An antibody Fv against FKBP1A, one mutant at a time

The starting design is an antibody Fv that sits with a heavy-chain loop in the aromatic pocket of its target, the peptidyl-prolyl cis-trans isomerase FKBP1A. Every complex here is a computer model, and every binding outcome is a prediction rather than a measurement.

Target sequence: MGVQVETISSGDGRTFPKRGQTCVVHYTGMLEDGKKFDSSRDRNKPFKFTLGKQEVIRGWEEGVAQMSVGQRAKLIISPDYAYGATGHPGIIPPHATLVFDVELLKLE

Starting design: VH: EVQLQQSGPELVKPGASVKISCKTSGYLSRSSGFYWVKQSLGKSLEWIGGNLLMFDLATYKQFFKGKATLTVDKSSSTAYMELRSLTSEDSAVYYCARTGSGDDDGKEFWGQGTSVTVSS VL: DIVMTQSQKFMSTSVGDRVSVTCKSSQNIKNALAWYQQKPGQSPKALIYSASNRISGVPDHFTGSGSGTDFTLTISNVQSADLAEYFCQQRSGSGMTFGGGTKLEIK

This is the structural model for those sequences.
Amino acid sequence: MGVQVETISSGDGRTFPKRGQTCVVHYTGMLEDGKKFDSSRDRNKPFKFTLGKQEVIRGWEEGVAQMSVGQRAKLIISPDYAYGATGHPGIIPPHATLVFDVELLKLE
Amino acid sequence: EVQLQQSGPELVKPGASVKISCKTSGYLSRSSGFYWVKQSLGKSLEWIGGNLLMFDLATYKQFFKGKATLTVDKSSSTAYMELRSLTSEDSAVYYCARTGSGDDDGKEFWGQGTSVTVSS
Amino acid sequence: DIVMTQSQKFMSTSVGDRVSVTCKSSQNIKNALAWYQQKPGQSPKALIYSASNRISGVPDHFTGSGSGTDFTLTISNVQSADLAEYFCQQRSGSGMTFGGGTKLEIK
């Protein structure tokens, strides 16, 4: 499995994102050792993306699709669902497993 | 094959700003990113910073914070670097590069370089 | 910053020889090292990632080895087209830094 979804706080359990809907989230992105590389919470501005538009890495596409509105979850994303063997020089190491703390705030 | 086309050479005066473009051909994956490198004459390569395509945040080497601004226009598949308050020390060739993804994982694609010459 | 040191600034060799370009990091970077080739007048070209993984399309006479702090790019059966400068680069997530380069001249 390329993404593992571990619930931190439950959502409504019935309203799930569909392809074409805009997901409004807060997230904190970390390396496997817990080192943060980015967070929308530090900017106090939610992040938006449209599911199915290739705007986010595959681990987010599949992981957030499993979340209901209001849910907060840890997404544990294997390299092949993230930045792969290359990583992103200077930010994401090669072969990095990523951990995202994601809260699905609403759908638009 | 993926190619990165950078904007042409710049000859500018001290104190000016320049904005270098870097347009990628082909598909621009969500797992890709751009980064920028400075090469002064006869010297090694210096990483300036980069963008992850997924997010709206650039990451910079500390020395280049305040000097460079890195952005990406996803709709045109073009990365930009703006250099401000130019001095002769900013004279260099600037390269953009992007990472591959999917079938191109492990590959890197580099632009042809943009020469910036700062002279009075 | 993680300092990458290439102690050999210049190397001279002949077609058919075997040469080794060395690179040392100031701290353990595991295998998060890449090798680049820059021919005169051209942009850098990535050869090796993750210390030993040859990028598709790179000739098999380029071999990367090492881990931790000590890394080597070996060029076997050197060809005239291998005239270039070679750079190592760390990418362990503590920023990205390059070595100072090693210019390979072919007699």

Numbering runs sequentially along each chain, and residues without a chain name are the target's. Heavy-chain F55 lies among target Y27, F47, W60 and F100, flanked by heavy-chain L52 and M54. Both chains meet the target loop running from G84 to P94. This design is the first running best.

What happens with heavy-chain K107→Q, where the lysine only grazes target T86? The prediction is essentially unchanged. The glutamine finds no lasting partner, and nearby contacts with T86 lapse, apparently at little cost.

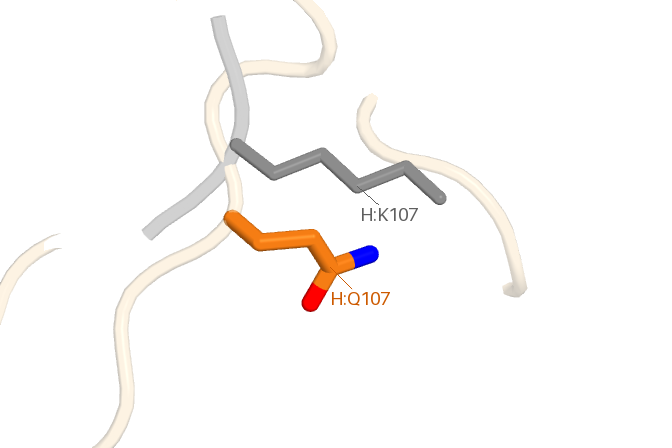
Heavy-chain K107→Q, with the old side chain gray and the new one orange; target residues, blue in these close-ups, are too distant to appear. Only one of the repeated predictions is pictured each time, with dashes for its possible hydrogen bonds; a bond that most other predictions lack is treated as absent in the text.

What about heavy-chain R30→K and F34→M with light-chain G95→S? The arginine rests against target Q54, V56 and I57 and hydrogen-bonds to the V56 backbone, the phenylalanine's backbone bonds to H88, and the glycine brushes G90. This mutant is expected to be a weaker binder. Both hydrogen bonds disappear, a plausible cause, and each new residue makes only glancing contact.

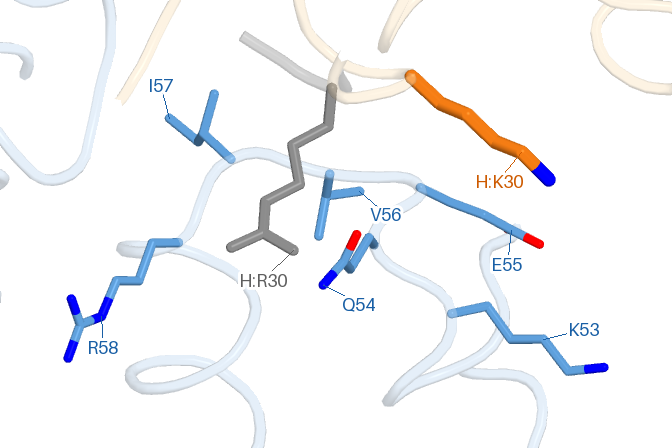
Heavy-chain R30→K beside target Q54, V56 and I57.

Does heavy-chain S31→E matter, given that the serine skims target I57, A82 and Y83? The mutant is level by the score. The glutamate approaches target R58 but forms no salt bridge.

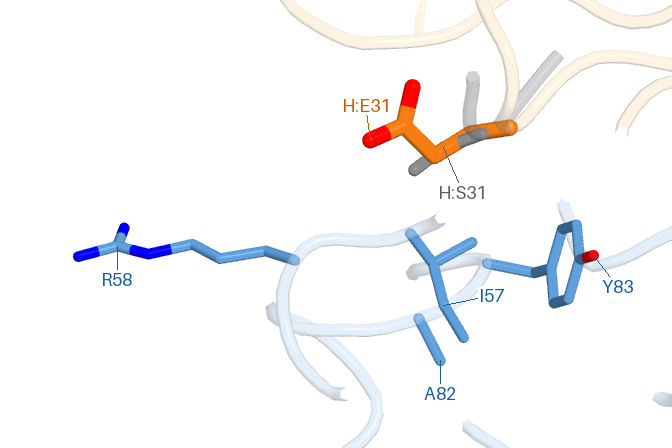
Heavy-chain S31→E near target I57, R58, A82 and Y83.

How does heavy-chain S31→V fare with light-chain A32→F and R91→F? Both light-chain residues touch target P94, and the arginine also meets P89. Again the prediction hardly moves. The valine settles against Y83 and both rings against P94, but light-chain 91 lets go of P89, so gains and losses may cancel.

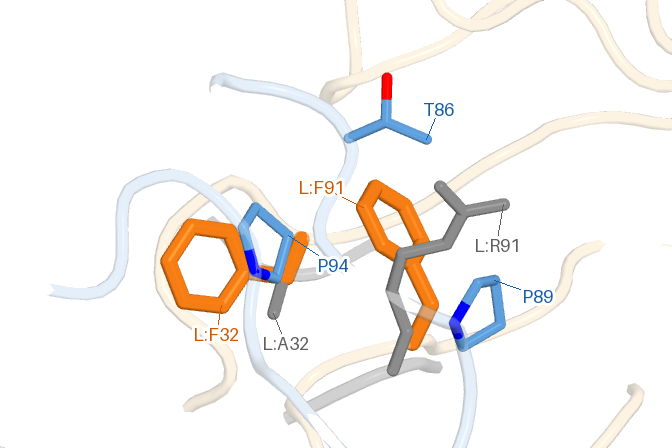
Light-chain R91→F and A32→F with target T86, P89 and P94.

What follows from heavy-chain Y35→G, L52→P and M54→V? The tyrosine touches target P89, the leucine F37, Y83, H88, I91 and I92, and the methionine V56, I57 and W60. The mutant comes out far behind in the prediction, with no reliable placement on the target. Shrinking these side chains together probably removes too much hydrophobic surface.

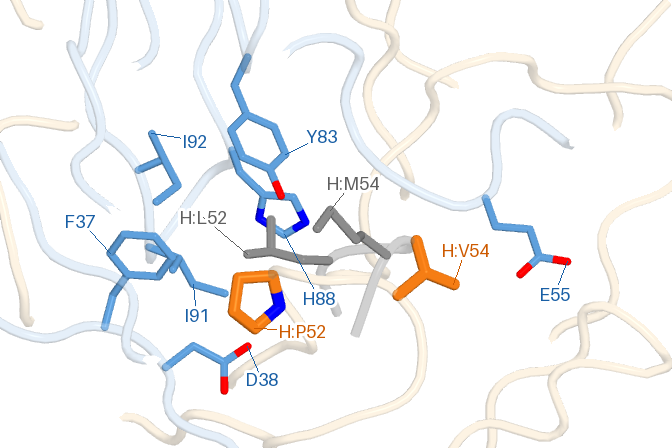
Heavy-chain L52→P and M54→V with target residues including F37, Y83, H88 and I91.

What does light-chain R91→N do alone, replacing the arginine against target P89 and P94? It is expected to give a stronger binder and becomes the running best. The asparagine keeps P89 and hydrogen-bonds to the backbone of G90 and I92, while heavy-chain T99 gains a bond to H88. A short amide seems well suited to this loop's exposed backbone.

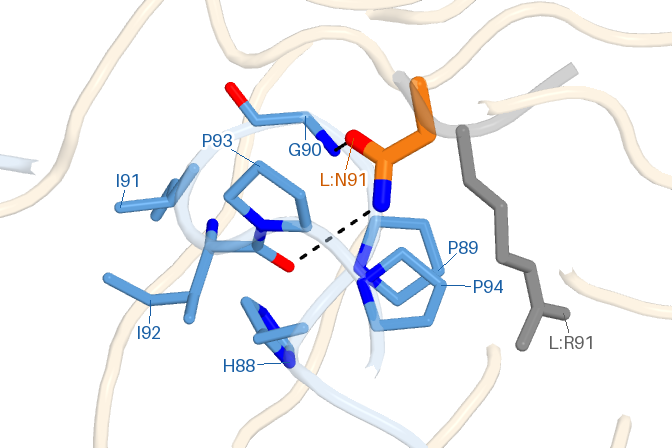
Light-chain R91→N beside the target loop from H88 to P94.

How does that asparagine compare with light-chain N91→Y, combined with light-chain Y49→T at a tyrosine touching target A85? The mutant is inferior by the score. The new tyrosine meets P94 but loses the backbone bonds, and the threonine leaves A85. Either loss could be responsible.

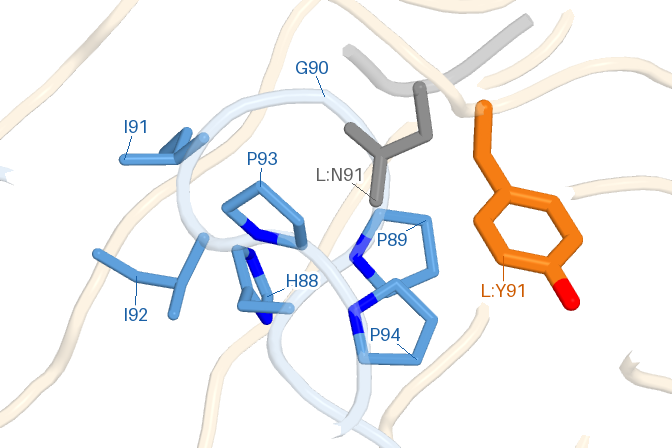
Light-chain N91→Y beside target P89, G90, I92 and P94.

What of heavy-chain S31→A and S101→T with light-chain G93→L? The first serine now touches target Y83, the second has no steady partner, and the glycine lightly meets L31, K35, I91 and P93. This mutant comes out ahead in the prediction, and all three mutations are kept. The leucine fills out that largely nonpolar patch. The alanine meets V56 and I57 as heavy-chain R30 leaves them, and its backbone bonds to Y83, while the threonine makes only faint contact. Added hydrophobic burial may explain the gain, though no mutation is tested alone.

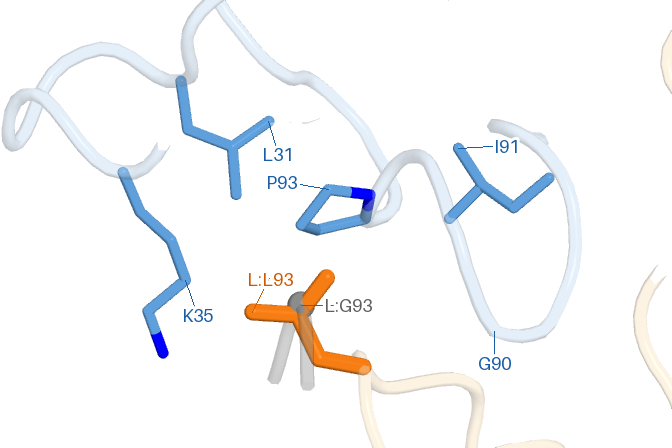
Light-chain G93→L with target L31, K35, I91 and P93.

Where do heavy-chain Y27→D and T99→E lead, when the tyrosine hydrogen-bonds to target Q54 and the threonine now rests on T86? The pair is superior by the score and joins the running best. The aspartate has no stable contact, whereas the glutamate lies against H88 and hydrogen-bonds to it. A carboxylate is a natural partner for histidine, making it the likelier contributor.

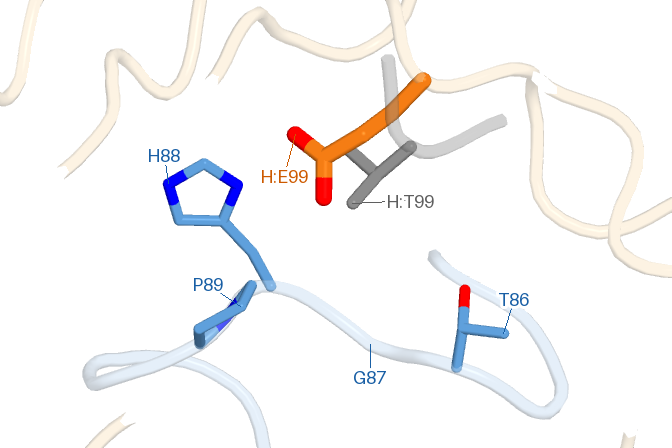
Heavy-chain T99→E near target T86, H88 and P89.

What comes of heavy-chain L52→P and D103→H? The leucine contacts target Y83, H88 and I91, and the aspartate grazes R58 and D80. A much weaker binder is expected. The proline loses Y83 and the histidine engages nothing. Proline may also strain the loop that enters the pocket.

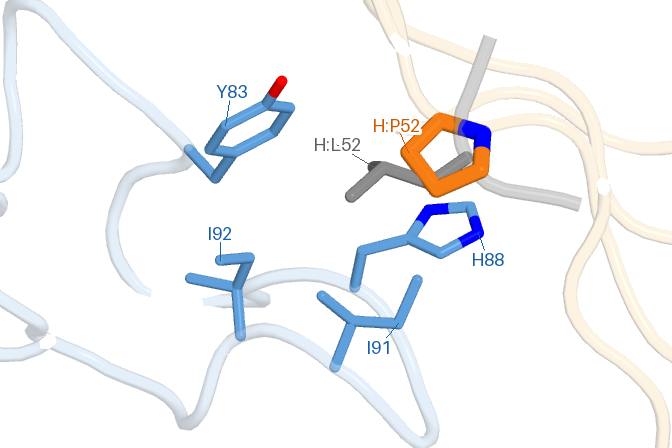
Heavy-chain L52→P with target Y83, H88, I91 and I92.

How about heavy-chain E99→W, at the partner of target H88, with light-chain S50→V, at a serine brushing A85? The mutant falls far behind in the prediction. Yet the tryptophan covers T86, H88 and P89 and bonds to the G87 backbone, and the valine reaches P94. These additions do not explain the drop, though losing the glutamate's bond to H88 might.

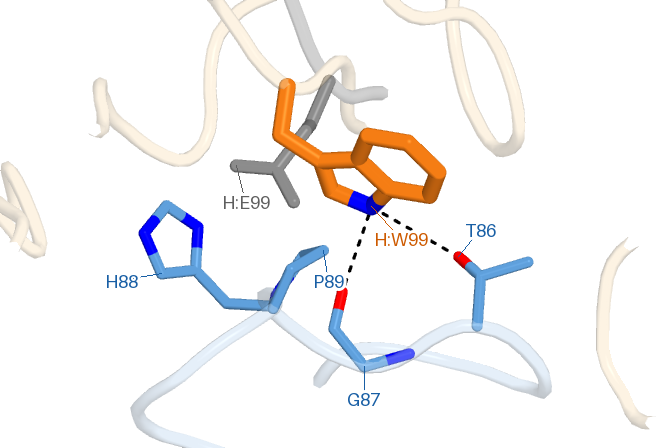
Heavy-chain E99→W with target T86, G87, H88 and P89.

And heavy-chain E99→T, paired with heavy-chain S32→Y at a serine touching target Y83? By the score, this mutant is inferior. Neither replacement holds a contact, so the loss could lie at H88, Y83 or both.

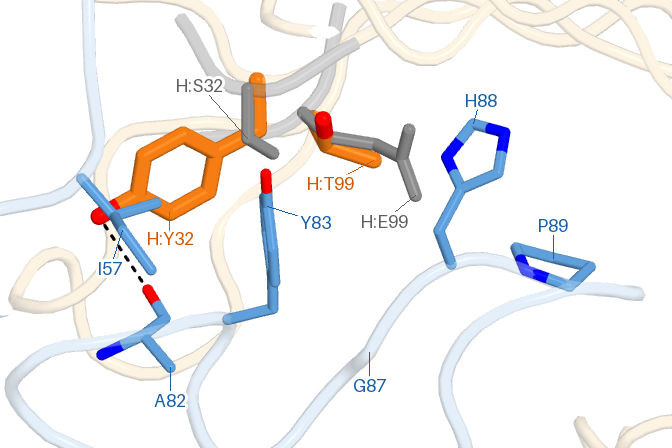
Heavy-chain E99→T and S32→Y with target residues including Y83 and H88.

What does light-chain L93→R do where leucine meets target L31, I91 and P93? Predicted binding stays about the same, so the leucine remains. The arginine keeps L31 and P93 and forms a salt bridge with D33, perhaps offset by the nearby positive charge of K35.

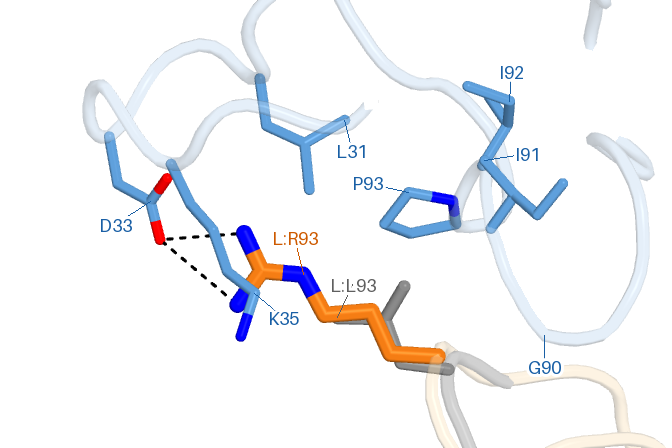
Light-chain L93→R with target L31, D33, K35 and P93.

How does heavy-chain M54→Y behave against target V56, I57 and W60, the methionine's partners? It is expected to be a much weaker binder. The tyrosine misses W60 and reaches E55 and Y83, and the Fv shifts, taking heavy-chain F55 off F37. The rigid ring probably cannot follow methionine's flexible path into the pocket.

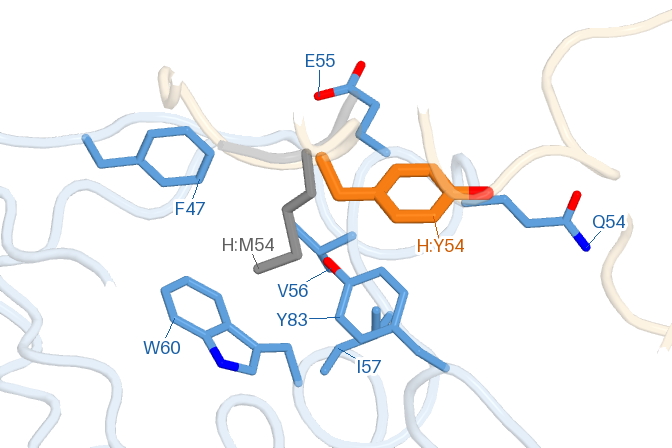
Heavy-chain M54→Y with target residues including V56, I57, W60 and Y83.

What results from heavy-chain F34→M and L52→F with light-chain L93→W? The phenylalanine now only skims target H88, the heavy-chain leucine meets Y83, H88 and I91, and the light-chain leucine meets L31, I91 and P93. This mutant is far inferior by the score. The new phenylalanine adds F37 and I92, but heavy-chain F55 leaves Y83, the tryptophan loses L31 and I91, and the methionine has no partner. The larger rings may disturb the fit.

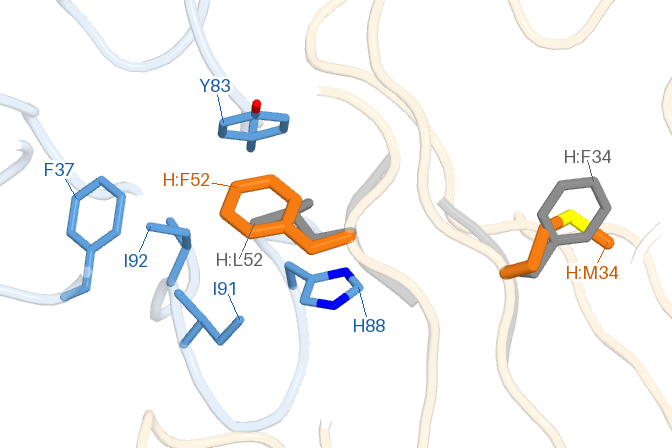
Heavy-chain L52→F and F34→M with target F37, Y83, H88 and I91.

What about heavy-chain G50→K and T101→E, whose present residues lie just within reach of target H88 and A82, respectively? The mutant comes out far behind in the prediction, and its position is uncertain. One possibility is that lysine cannot fit the space glycine leaves.

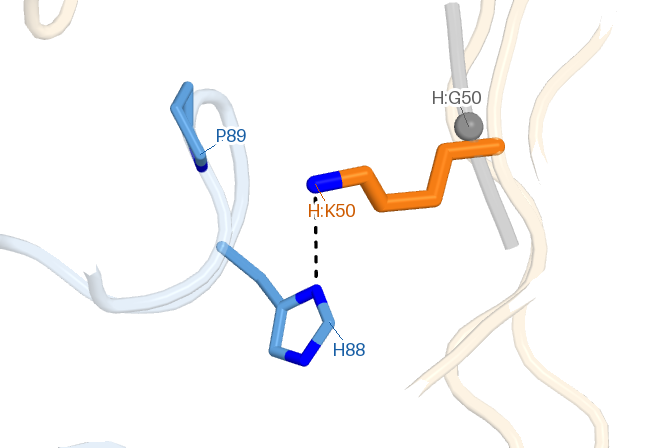
Heavy-chain G50→K near target H88 and P89.

How do heavy-chain T101→D and light-chain S50→N compare, at residues that skim target A82 and A85? The prediction is a draw. The aspartate stays marginal, the asparagine bonds to H95, and heavy-chain D103 forms a salt bridge with R58. Such polar contacts at the rim may do little more than replace water.

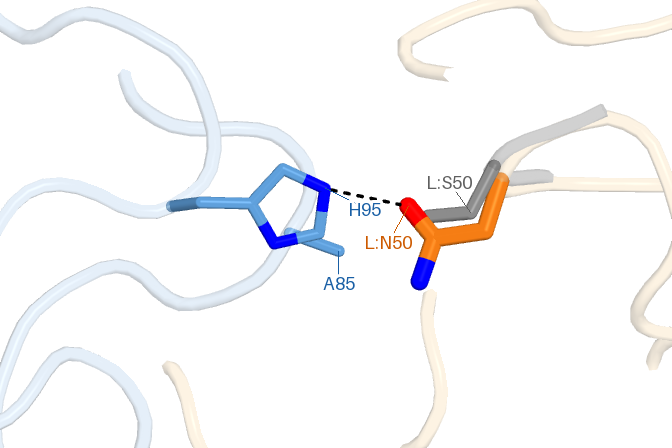
Light-chain S50→N with target A85 and H95.

What happens when heavy-chain M54→Y and G102→N accompany light-chain M96→W? The heavy-chain methionine reaches target V56, I57 and W60, the glycine shares a backbone hydrogen bond with A82, and the light-chain methionine touches P89. A far weaker binder is expected, and the model settles on no dependable arrangement. The tyrosine, already costly alone, could be enough to explain it.

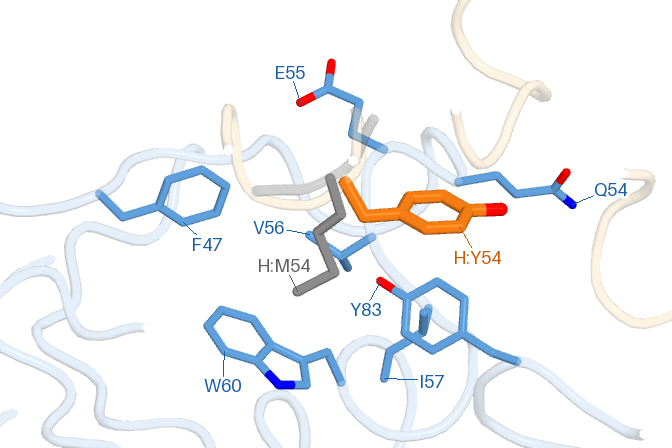
Heavy-chain M54→Y with target residues including V56, I57 and W60.

The overall best carries heavy-chain Y27→D, S31→A, T99→E and S101→T with light-chain R91→N and G93→L. It is far superior to the start by the score, and its interface is predicted with confidence.

Final design: VH: EVQLQQSGPELVKPGASVKISCKTSGDLSRASGFYWVKQSLGKSLEWIGGNLLMFDLATYKQFFKGKATLTVDKSSSTAYMELRSLTSEDSAVYYCAREGTGDDDGKEFWGQGTSVTVSS VL: DIVMTQSQKFMSTSVGDRVSVTCKSSQNIKNALAWYQQKPGQSPKALIYSASNRISGVPDHFTGSGSGTDFTLTISNVQSADLAEYFCQQNSLSGMTFGGGTKLEIK

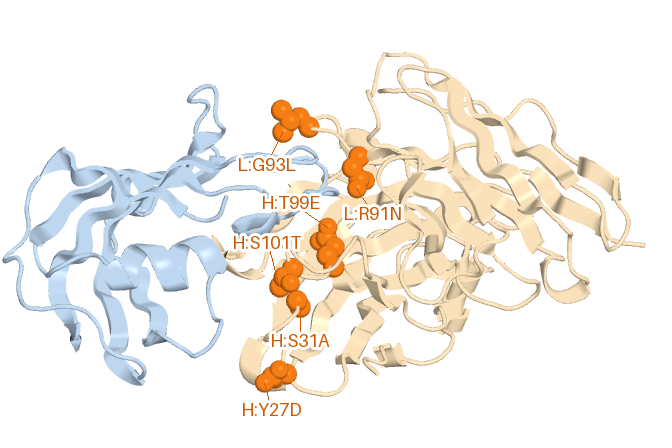
The final complex, with the target pale blue, the binder pale orange and side chains that differ from the start as orange spheres.

The predictions favor a hydrophobic core of closely matched shapes: leucine at heavy-chain 52 against target Y83, H88 and I91, and flexible methionine at heavy-chain 54 reaching W60. Heavy-chain F55, never varied, supplies an aromatic ring among target Y27, F37, Y83 and F100.

Along the target loop, they favor glutamate at heavy-chain 99 for H88 and a small amide at light-chain 91, which in the final model touches P89 and bonds to the T86 backbone. Light-chain 93 does equally well with leucine or arginine against target L31 and P93.

They argue against tyrosine at heavy-chain 54 and, with less certainty because mutations came together, against proline or phenylalanine at heavy-chain 52, lysine at heavy-chain 50 and replacing heavy-chain E99. Extra contacts alone do not ensure stronger predicted binding, so preserving the pocket fit comes first.